Student: The target is a DUF7344 domain-containing protein, with this sequence: MVEQLRLEQAGTPAFLDTLYELLADSRRRDVLQFLLQHRKSVSVTRLAAELAAAEDGLNPAHVTVDRQNDVELLLTHAHLPLLADTGVIQWDRHAEQVTLTPLLERLSITAPMENGLLEVTLRTRPNTS

The starting design is a 67-residue minibinder: GVDVIMTIRYRAPDQVIESEITMHSDGRETTRGADVRKIRNPRARRLVIDLLWLLRVLARSIIRRHQ

Predicted starting complex, target first:
Amino acid sequence: MVEQLRLEQAGTPAFLDTLYELLADSRRRDVLQFLLQHRKSVSVTRLAAELAAAEDGLNPAHVTVDRQNDVELLLTHAHLPLLADTGVIQWDRHAEQVTLTPLLERLSITAPMENGLLEVTLRTRPNTS
Amino acid sequence: GVDVIMTIRYRAPDQVIESEITMHSDGRETTRGADVRKIRNPRARRLVIDLLWLLRVLARSIIRRHQ
Repeated sequence: MVEQLRLEQAGTPAFLDTLYELLADSRRRDVLQFLLQHRKSVSVTRLAAELAAAEDGLNPAHVTVDRQNDVELLLTHAHLPLLADTGVIQWDRHAEQVTLTPLLERLSITAPMENGLLEVTLRTRPNTS
Repeated sequence: GVDVIMTIRYRAPDQVIESEITMHSDGRETTRGADVRKIRNPRARRLVIDLLWLLRVLARSIIRRHQ
């Protein structure tokens, strides 16, 4: 059985501003993509190394400690708090673990614009493939 | 398995755009309706493009979970 949930704050001015801010930064987008691939919690240290490697075109084993530490500081001070506040991730600061909180199978966003309205939905449809 | 359907409806006095994007369980996308890149308002267009990126990330996760 599948439970369907919606973001409870969808369509509020604060949610819209946060969503713009969340999606504008490539590093936050990369965090989401990496967590999707792993399905499990990931240490902040590993996340920083993988992001630095991707940005620099390196194998993670070749990322310098200084570079990894710089990315880790940005993650913990700027990116992870925002992602956690939106509910897209869960961040256990004590264990230094990050998990994608999967948005469930149904999402509905309504965004008032200056002179218009934007509605965006995500739904699933079963198939037999 | 599942398909994921993403619907975009933009309504403004000068423009109405409706688009339906389906990500199929094999990863292919099909689109019905208008191209969202034709949204004239640049702020709305940017928001839709950014939202679609996030929705595609989520759609891939949903599809893989149900395979």

How does it sit on the target?

Tutor: All structures and binding effects here are computed, not measured. The binder's first strand pairs with a target strand, its G1, D3, I5, T7, R9 and R11 making backbone hydrogen bonds along the target from N127 back to L117. The binder's helix lays a leucine-rich face against target residues including Y20, L23, L36, L118 and L122.

Student: Take that as the parent sequence. Binder R11 pairs with the backbone of target L117. After R11K, how well is it predicted to bind?

Tutor: Probably about as well as before. Lysine keeps the positive charge and the backbone bond, and binder R9 gains a salt bridge to target E119. Mutants that only tie are not carried forward.

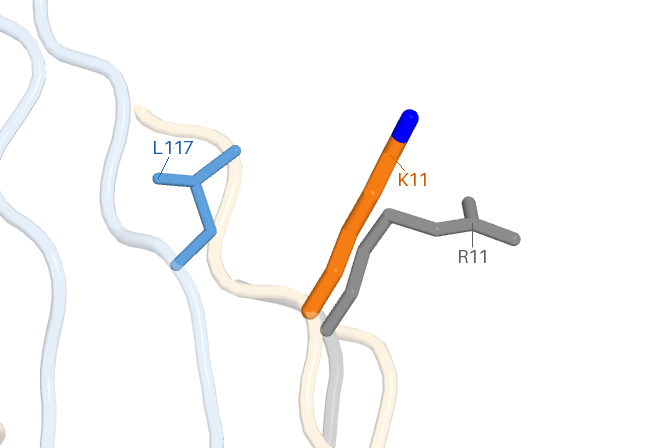
R11K beside target L117, with the old side chain gray, the new one orange and the target blue. Dashes in these pictures mark polar contacts in a single prediction; only those that persist from model to model count as bonds in the text.

Student: Binder G1 makes a backbone hydrogen bond with target N127. Is G1S good or bad for binding?

Tutor: Neither, by prediction. Serine makes the same bond, which apparently doesn't depend on glycine's flexibility.

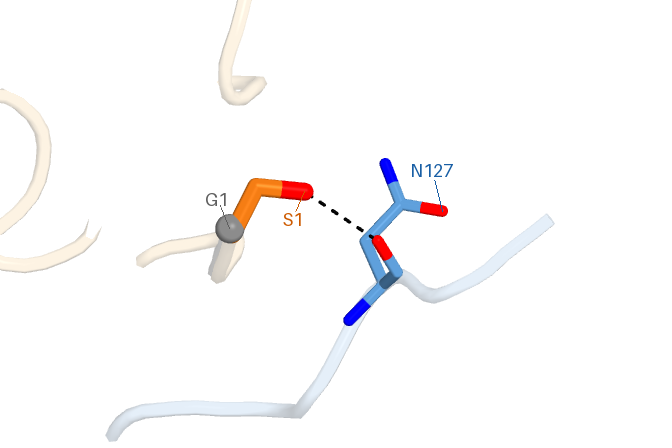
G1S beside target N127, with the old binder laid onto the new pose.

Student: Binder L47 rests against target Y20 and L118. Can you tell me whether L47I improves the modelled affinity?

Tutor: No, predicted affinity is steady. Isoleucine keeps Y20 but loses L118, while binder R65 gains a salt bridge to target E105. The small changes may offset each other.

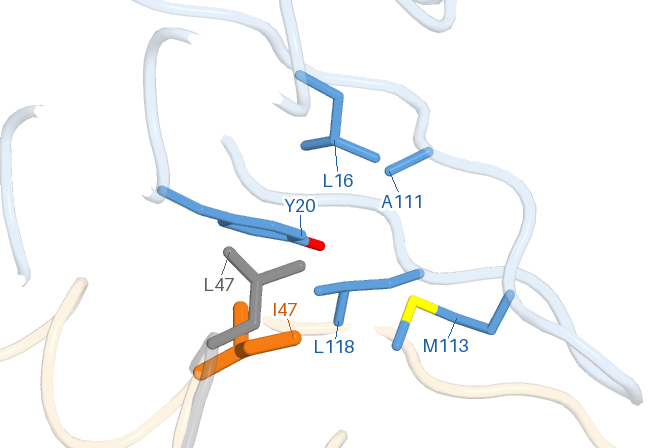
L47I among target L16, Y20, A111, M113 and L118.

Student: Binder T7 pairs with target T121. Relative to the parent sequence, would T7Q be expected to raise or lower binding?

Tutor: Neither; it would likely leave binding unchanged. The pairing runs through the backbone, and glutamine preserves it.

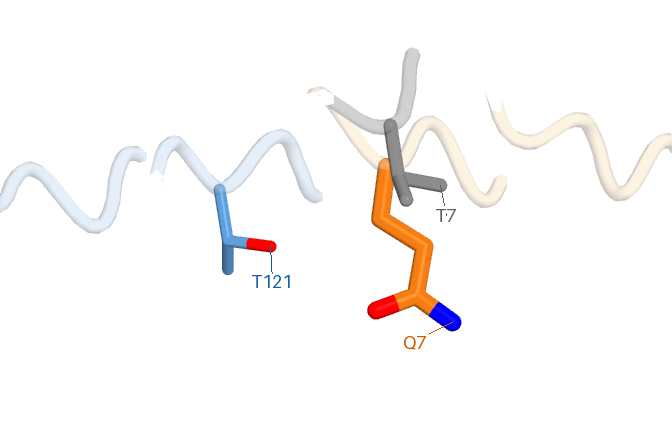
T7Q opposite target T121.

Student: Beside that T7 pairing, binder I8 brushes target L118, E119 and V120, while binder N41 grazes target N115. Is computed binding impaired by T7N+I8K+N41Y?

Tutor: Yes, severely in the prediction, and the mutant is dropped. It has no reliable placement on the target, so there are no contacts to explain the loss. Lysine may bring a charge into hydrophobic surroundings, and asparagine suits strands less well than threonine, but no substitution can be singled out.

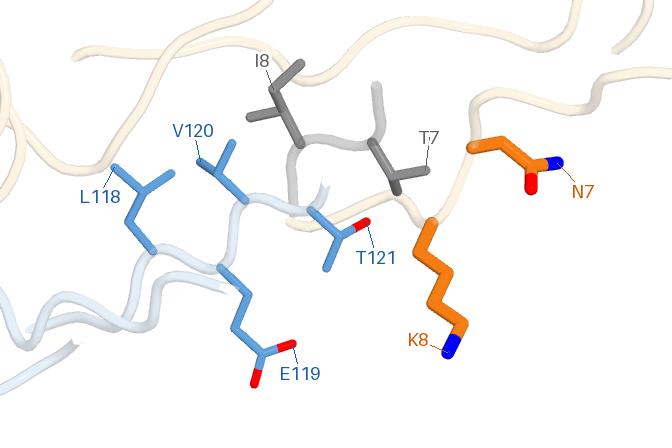
T7N and I8K near target L118, E119, V120 and T121, with the mutant laid onto the earlier pose.

Student: Binder R43 only just reaches target M113. How well is the R43H mutant expected to bind?

Tutor: Probably about as well as the parent sequence. Histidine makes no consistent target contact, and there seems to have been little to lose.

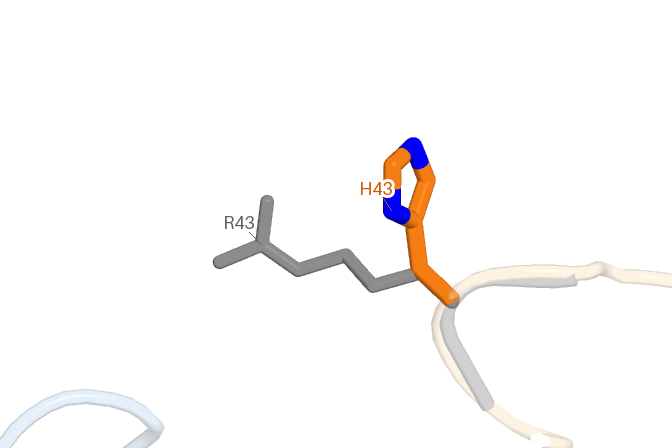
R43H, with the old binder laid onto the new pose and no target residue near enough to draw.

Student: Binder S25 skims target N127, binder V57 rests on target L36, and binder I62 on target T124. Good or bad for binding: S25Q+V57F+I62N?

Tutor: Neither, as modelled, although the pose shifts. Glutamine hydrogen-bonds to N127, phenylalanine lies against target L23 and R29 instead of L36, and asparagine hardly reaches T124. Contacts come and go elsewhere too, suggesting an exchange with no net benefit.

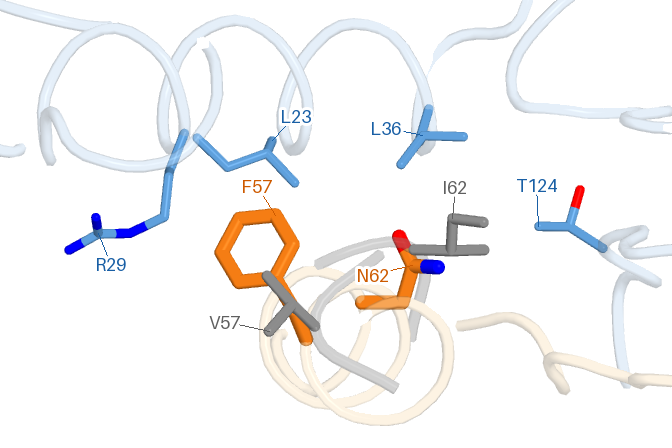
V57F and I62N with target L23, R29, L36 and T124, the old binder laid onto the new pose.

Student: Binder Y10 leans on target L118. Is Y10V predicted to improve affinity?

Tutor: No, computed affinity holds level. Valine only brushes target M113, L117 and L118, so the ring's packing seems dispensable in this parent sequence.

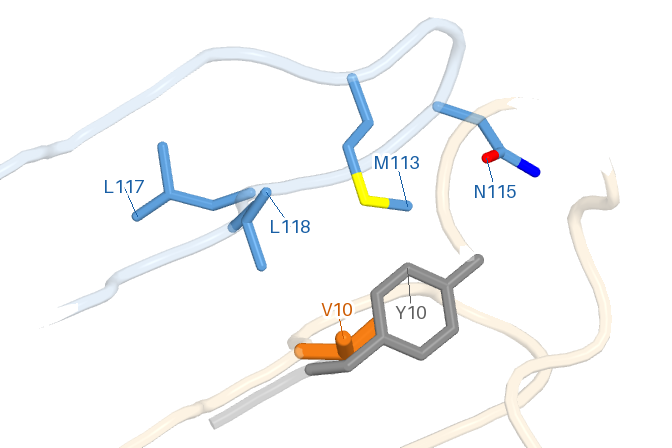
Y10V near target M113, N115, L117 and L118.

Student: Binder L51 nestles among target L19, L23 and I109. Binder T7 still pairs with target T121, and binder R43 grazes target M113. Would T7G+R43M+L51E be expected to raise or lower binding?

Tutor: It is predicted to lower it, and by a lot, so the mutant is discarded. No dependable bound arrangement emerges. Burying glutamate among hydrophobic side chains is a plausible cause, but glycine could also loosen the strand, and the effects can't be separated.

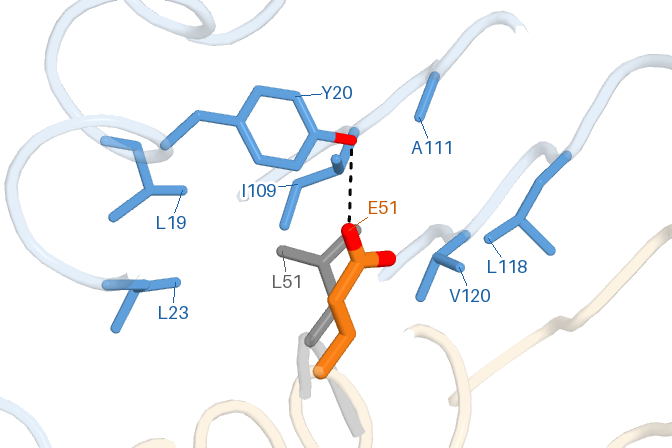
L51E among target L19, Y20, L23, I109, A111, L118 and V120.

Student: Binder I5 pairs with target R123 and lies against R125. Binder A12 skims target N115 and G116, and binder I62 meets target T124. Is modelled binding impaired by I5V+A12L+I62V?

Tutor: No, it's predicted to be preserved. Binder V5 keeps the backbone bond and touches both arginines, L12 stays peripheral, and V62 meets target E105. Swapping one nonpolar side chain for another seems tolerated here.

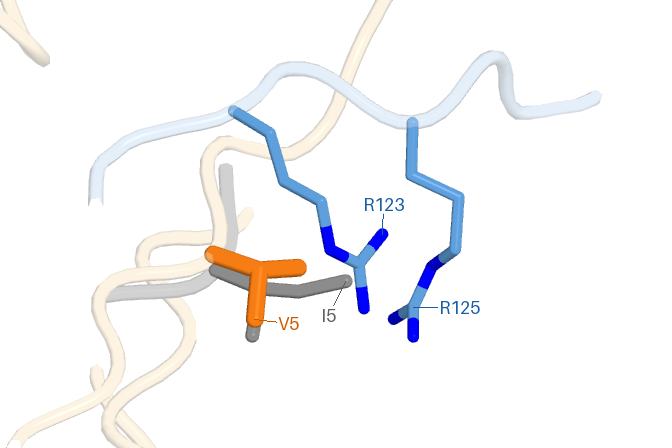
I5V beside target R123 and R125.

Student: On the binder's helix, D50 sits against target L23. After D50L, how well is it predicted to bind?

Tutor: Probably far better than before, and this mutant becomes the parent sequence. Leucine contacts target Y20 as well as L23, and binder R46 also settles against Y20, though some packing on target L118 and L122 is lost. Aspartate is costly to pull out of water, so the likely benefit is covering a hydrophobic patch with a side chain that matches it.

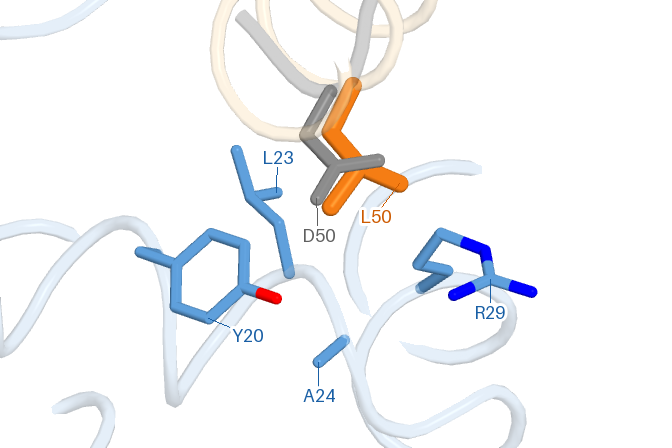
D50L with target Y20, L23, A24 and R29.

Student: Now binder T22 grazes target R125, binder V48 rests on target L118, and binder V57 on target Q33 and L36. Is T22V+V48I+V57Q good or bad for binding?

Tutor: Good, by prediction, and all three substitutions join the parent sequence. Binder V22 remains marginal, I48 keeps the L118 contact, and Q57 hydrogen-bonds to target Q33. Binder M6 also regains target L122. A polar partner for Q33 or fuller packing from isoleucine could help, but neither can be credited alone.

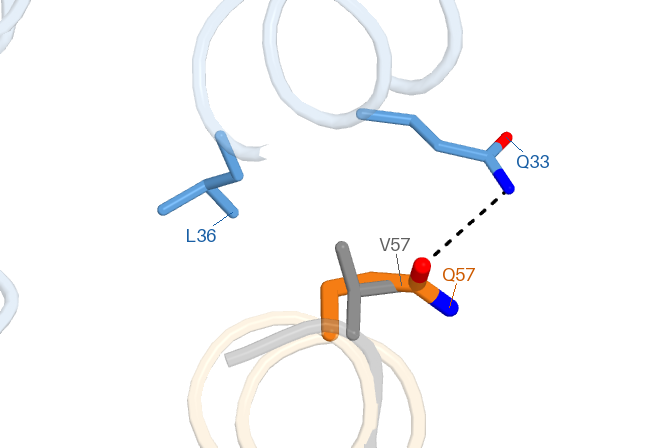
V57Q beside target Q33 and L36.

Student: Binder R11 still pairs with target L117. Does R11K improve computed affinity in this new background?

Tutor: No, affinity is expected to stay steady. The backbone bond persists and binder I62 picks up target T124. Lysine again looks like an equivalent of arginine here.

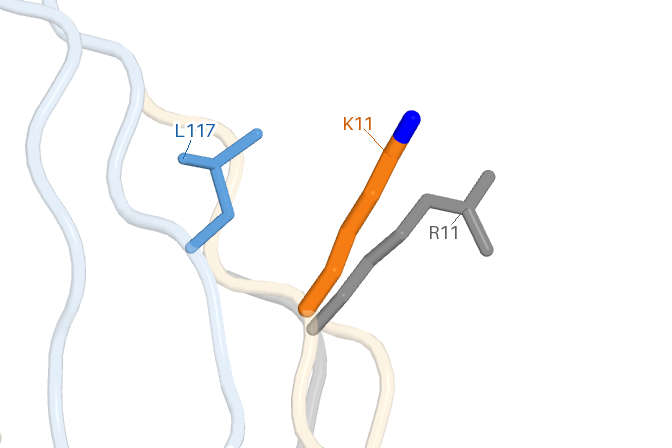
R11K next to target L117.

Student: In this parent sequence, binder S25 hydrogen-bonds to target N127. Would S25A be expected to raise or lower binding?

Tutor: Neither, most likely. Alanine lacks the hydroxyl and only brushes N127. A hydrogen bond between loops may be worth little when water can take its place.

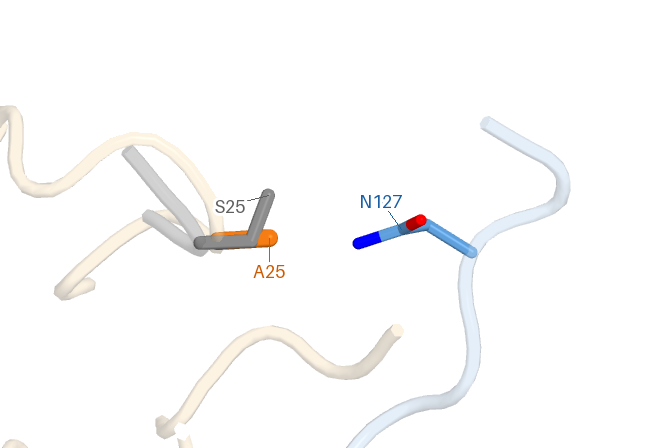
S25A near target N127.

Student: Binder R9 pairs with target E119, and binder L54 lies against target L23 and L104. Binder R65 forms a salt bridge with target E105 but is near the target's positive R39. Is modelled binding impaired by R9E+L54P+R65I?

Tutor: Yes, the predicted loss is large, so the parent sequence stays. Glutamate keeps the backbone bond but puts a negative charge beside E119. Proline loses L104 and may distort the helix; binder R46 and L47 both leave target Y20. Isoleucine trades the salt bridge for packing on target L36, Q37 and R39. Any of these could contribute.

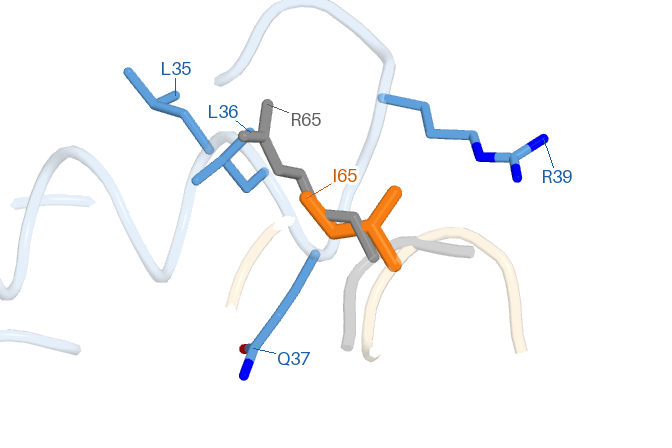
R65I with target L35, L36, Q37 and R39, the old binder laid onto the new pose.

Student: Return to binder R11 and its backbone bond with target L117. After R11M, how well is it expected to bind?

Tutor: Probably about as well as before. Methionine keeps the bond and adds packing against target L117 and E119. Together with R11K, this suggests that the backbone matters more here than the charge.

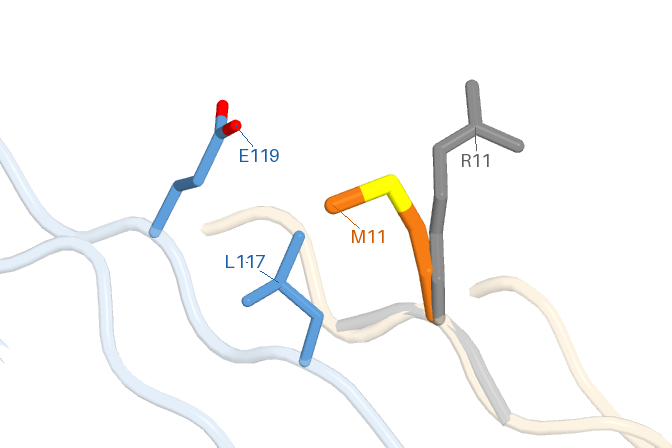
R11M beside target L117 and E119.

Student: Binder N41, in the loop before the helix, now lightly touches target E114. Good or bad for binding: N41P?

Tutor: Good, as modelled, and it is carried forward. Proline sits against E114, while binder Y10 gains hydrogen bonds to target N115 and the backbone of M113, and packs against G116. Proline may stiffen the binder's loop, helping this region settle against the target's turn.

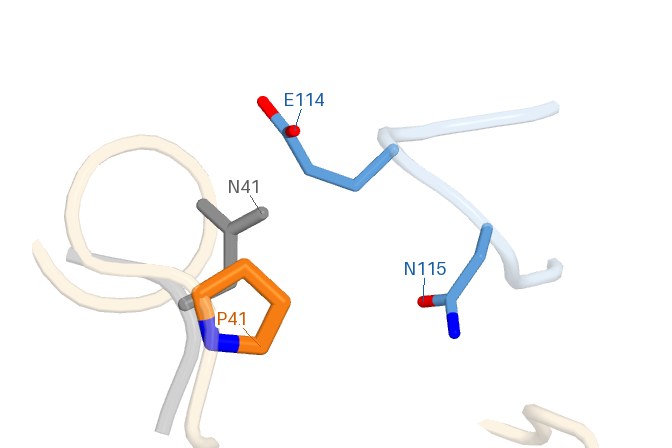
N41P beside target E114 and N115.

Student: Which design comes out best overall?

Tutor: The one carrying T22V+N41P+V48I+D50L+V57Q, which has a confidently modelled interface and is predicted to bind far better than the start: GVDVIMTIRYRAPDQVIESEIVMHSDGRETTRGADVRKIRPPRARRLIILLLWLLRQLARSIIRRHQ

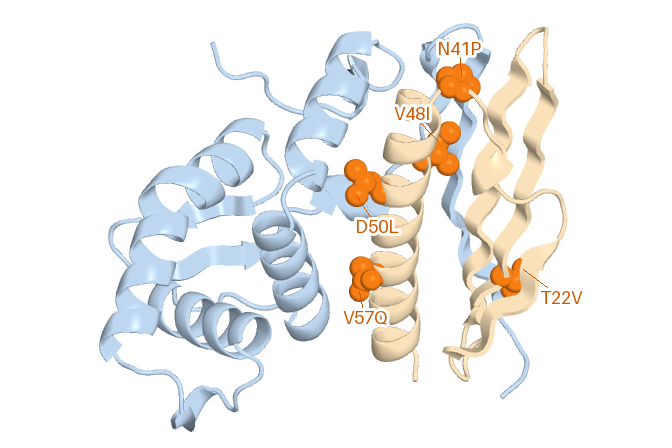
The final complex, with the target pale blue, the binder pale orange and side chains that differ from the start as orange spheres.

Student: So what does this target want from a binder?

Tutor: The predictions favor a paired strand beside a hydrophobic helix face. Binder positions 1, 3, 5, 7, 9 and 11 supply the backbone bonds, with D3 adding a salt bridge to target R125. Several of these accept other side chains without gain or loss. Between them, the binder's nonpolar V4, M6 and I8 cover target V120 and L122.

On the helix, they favor aliphatic side chains at binder positions 47, 48, 50, 51, 54, 55 and 58. The clearest lesson is leucine in place of aspartate at 50, against target Y20 and L23. Proline at binder position 41 also helps on its own, near target E114. Glutamine at 57 appears to suit target Q33, though it arrives with other substitutions, and the final model shows packing there without the hydrogen bond.

The predictions disfavor mutants that put charge at the hydrophobic binder positions 8 or 51, poor strand formers at 7, proline in mid-helix at 54, or an acid at 9 beside target E119. Each of those comes in a combination, so they are inferred hazards whose separate costs are unknown.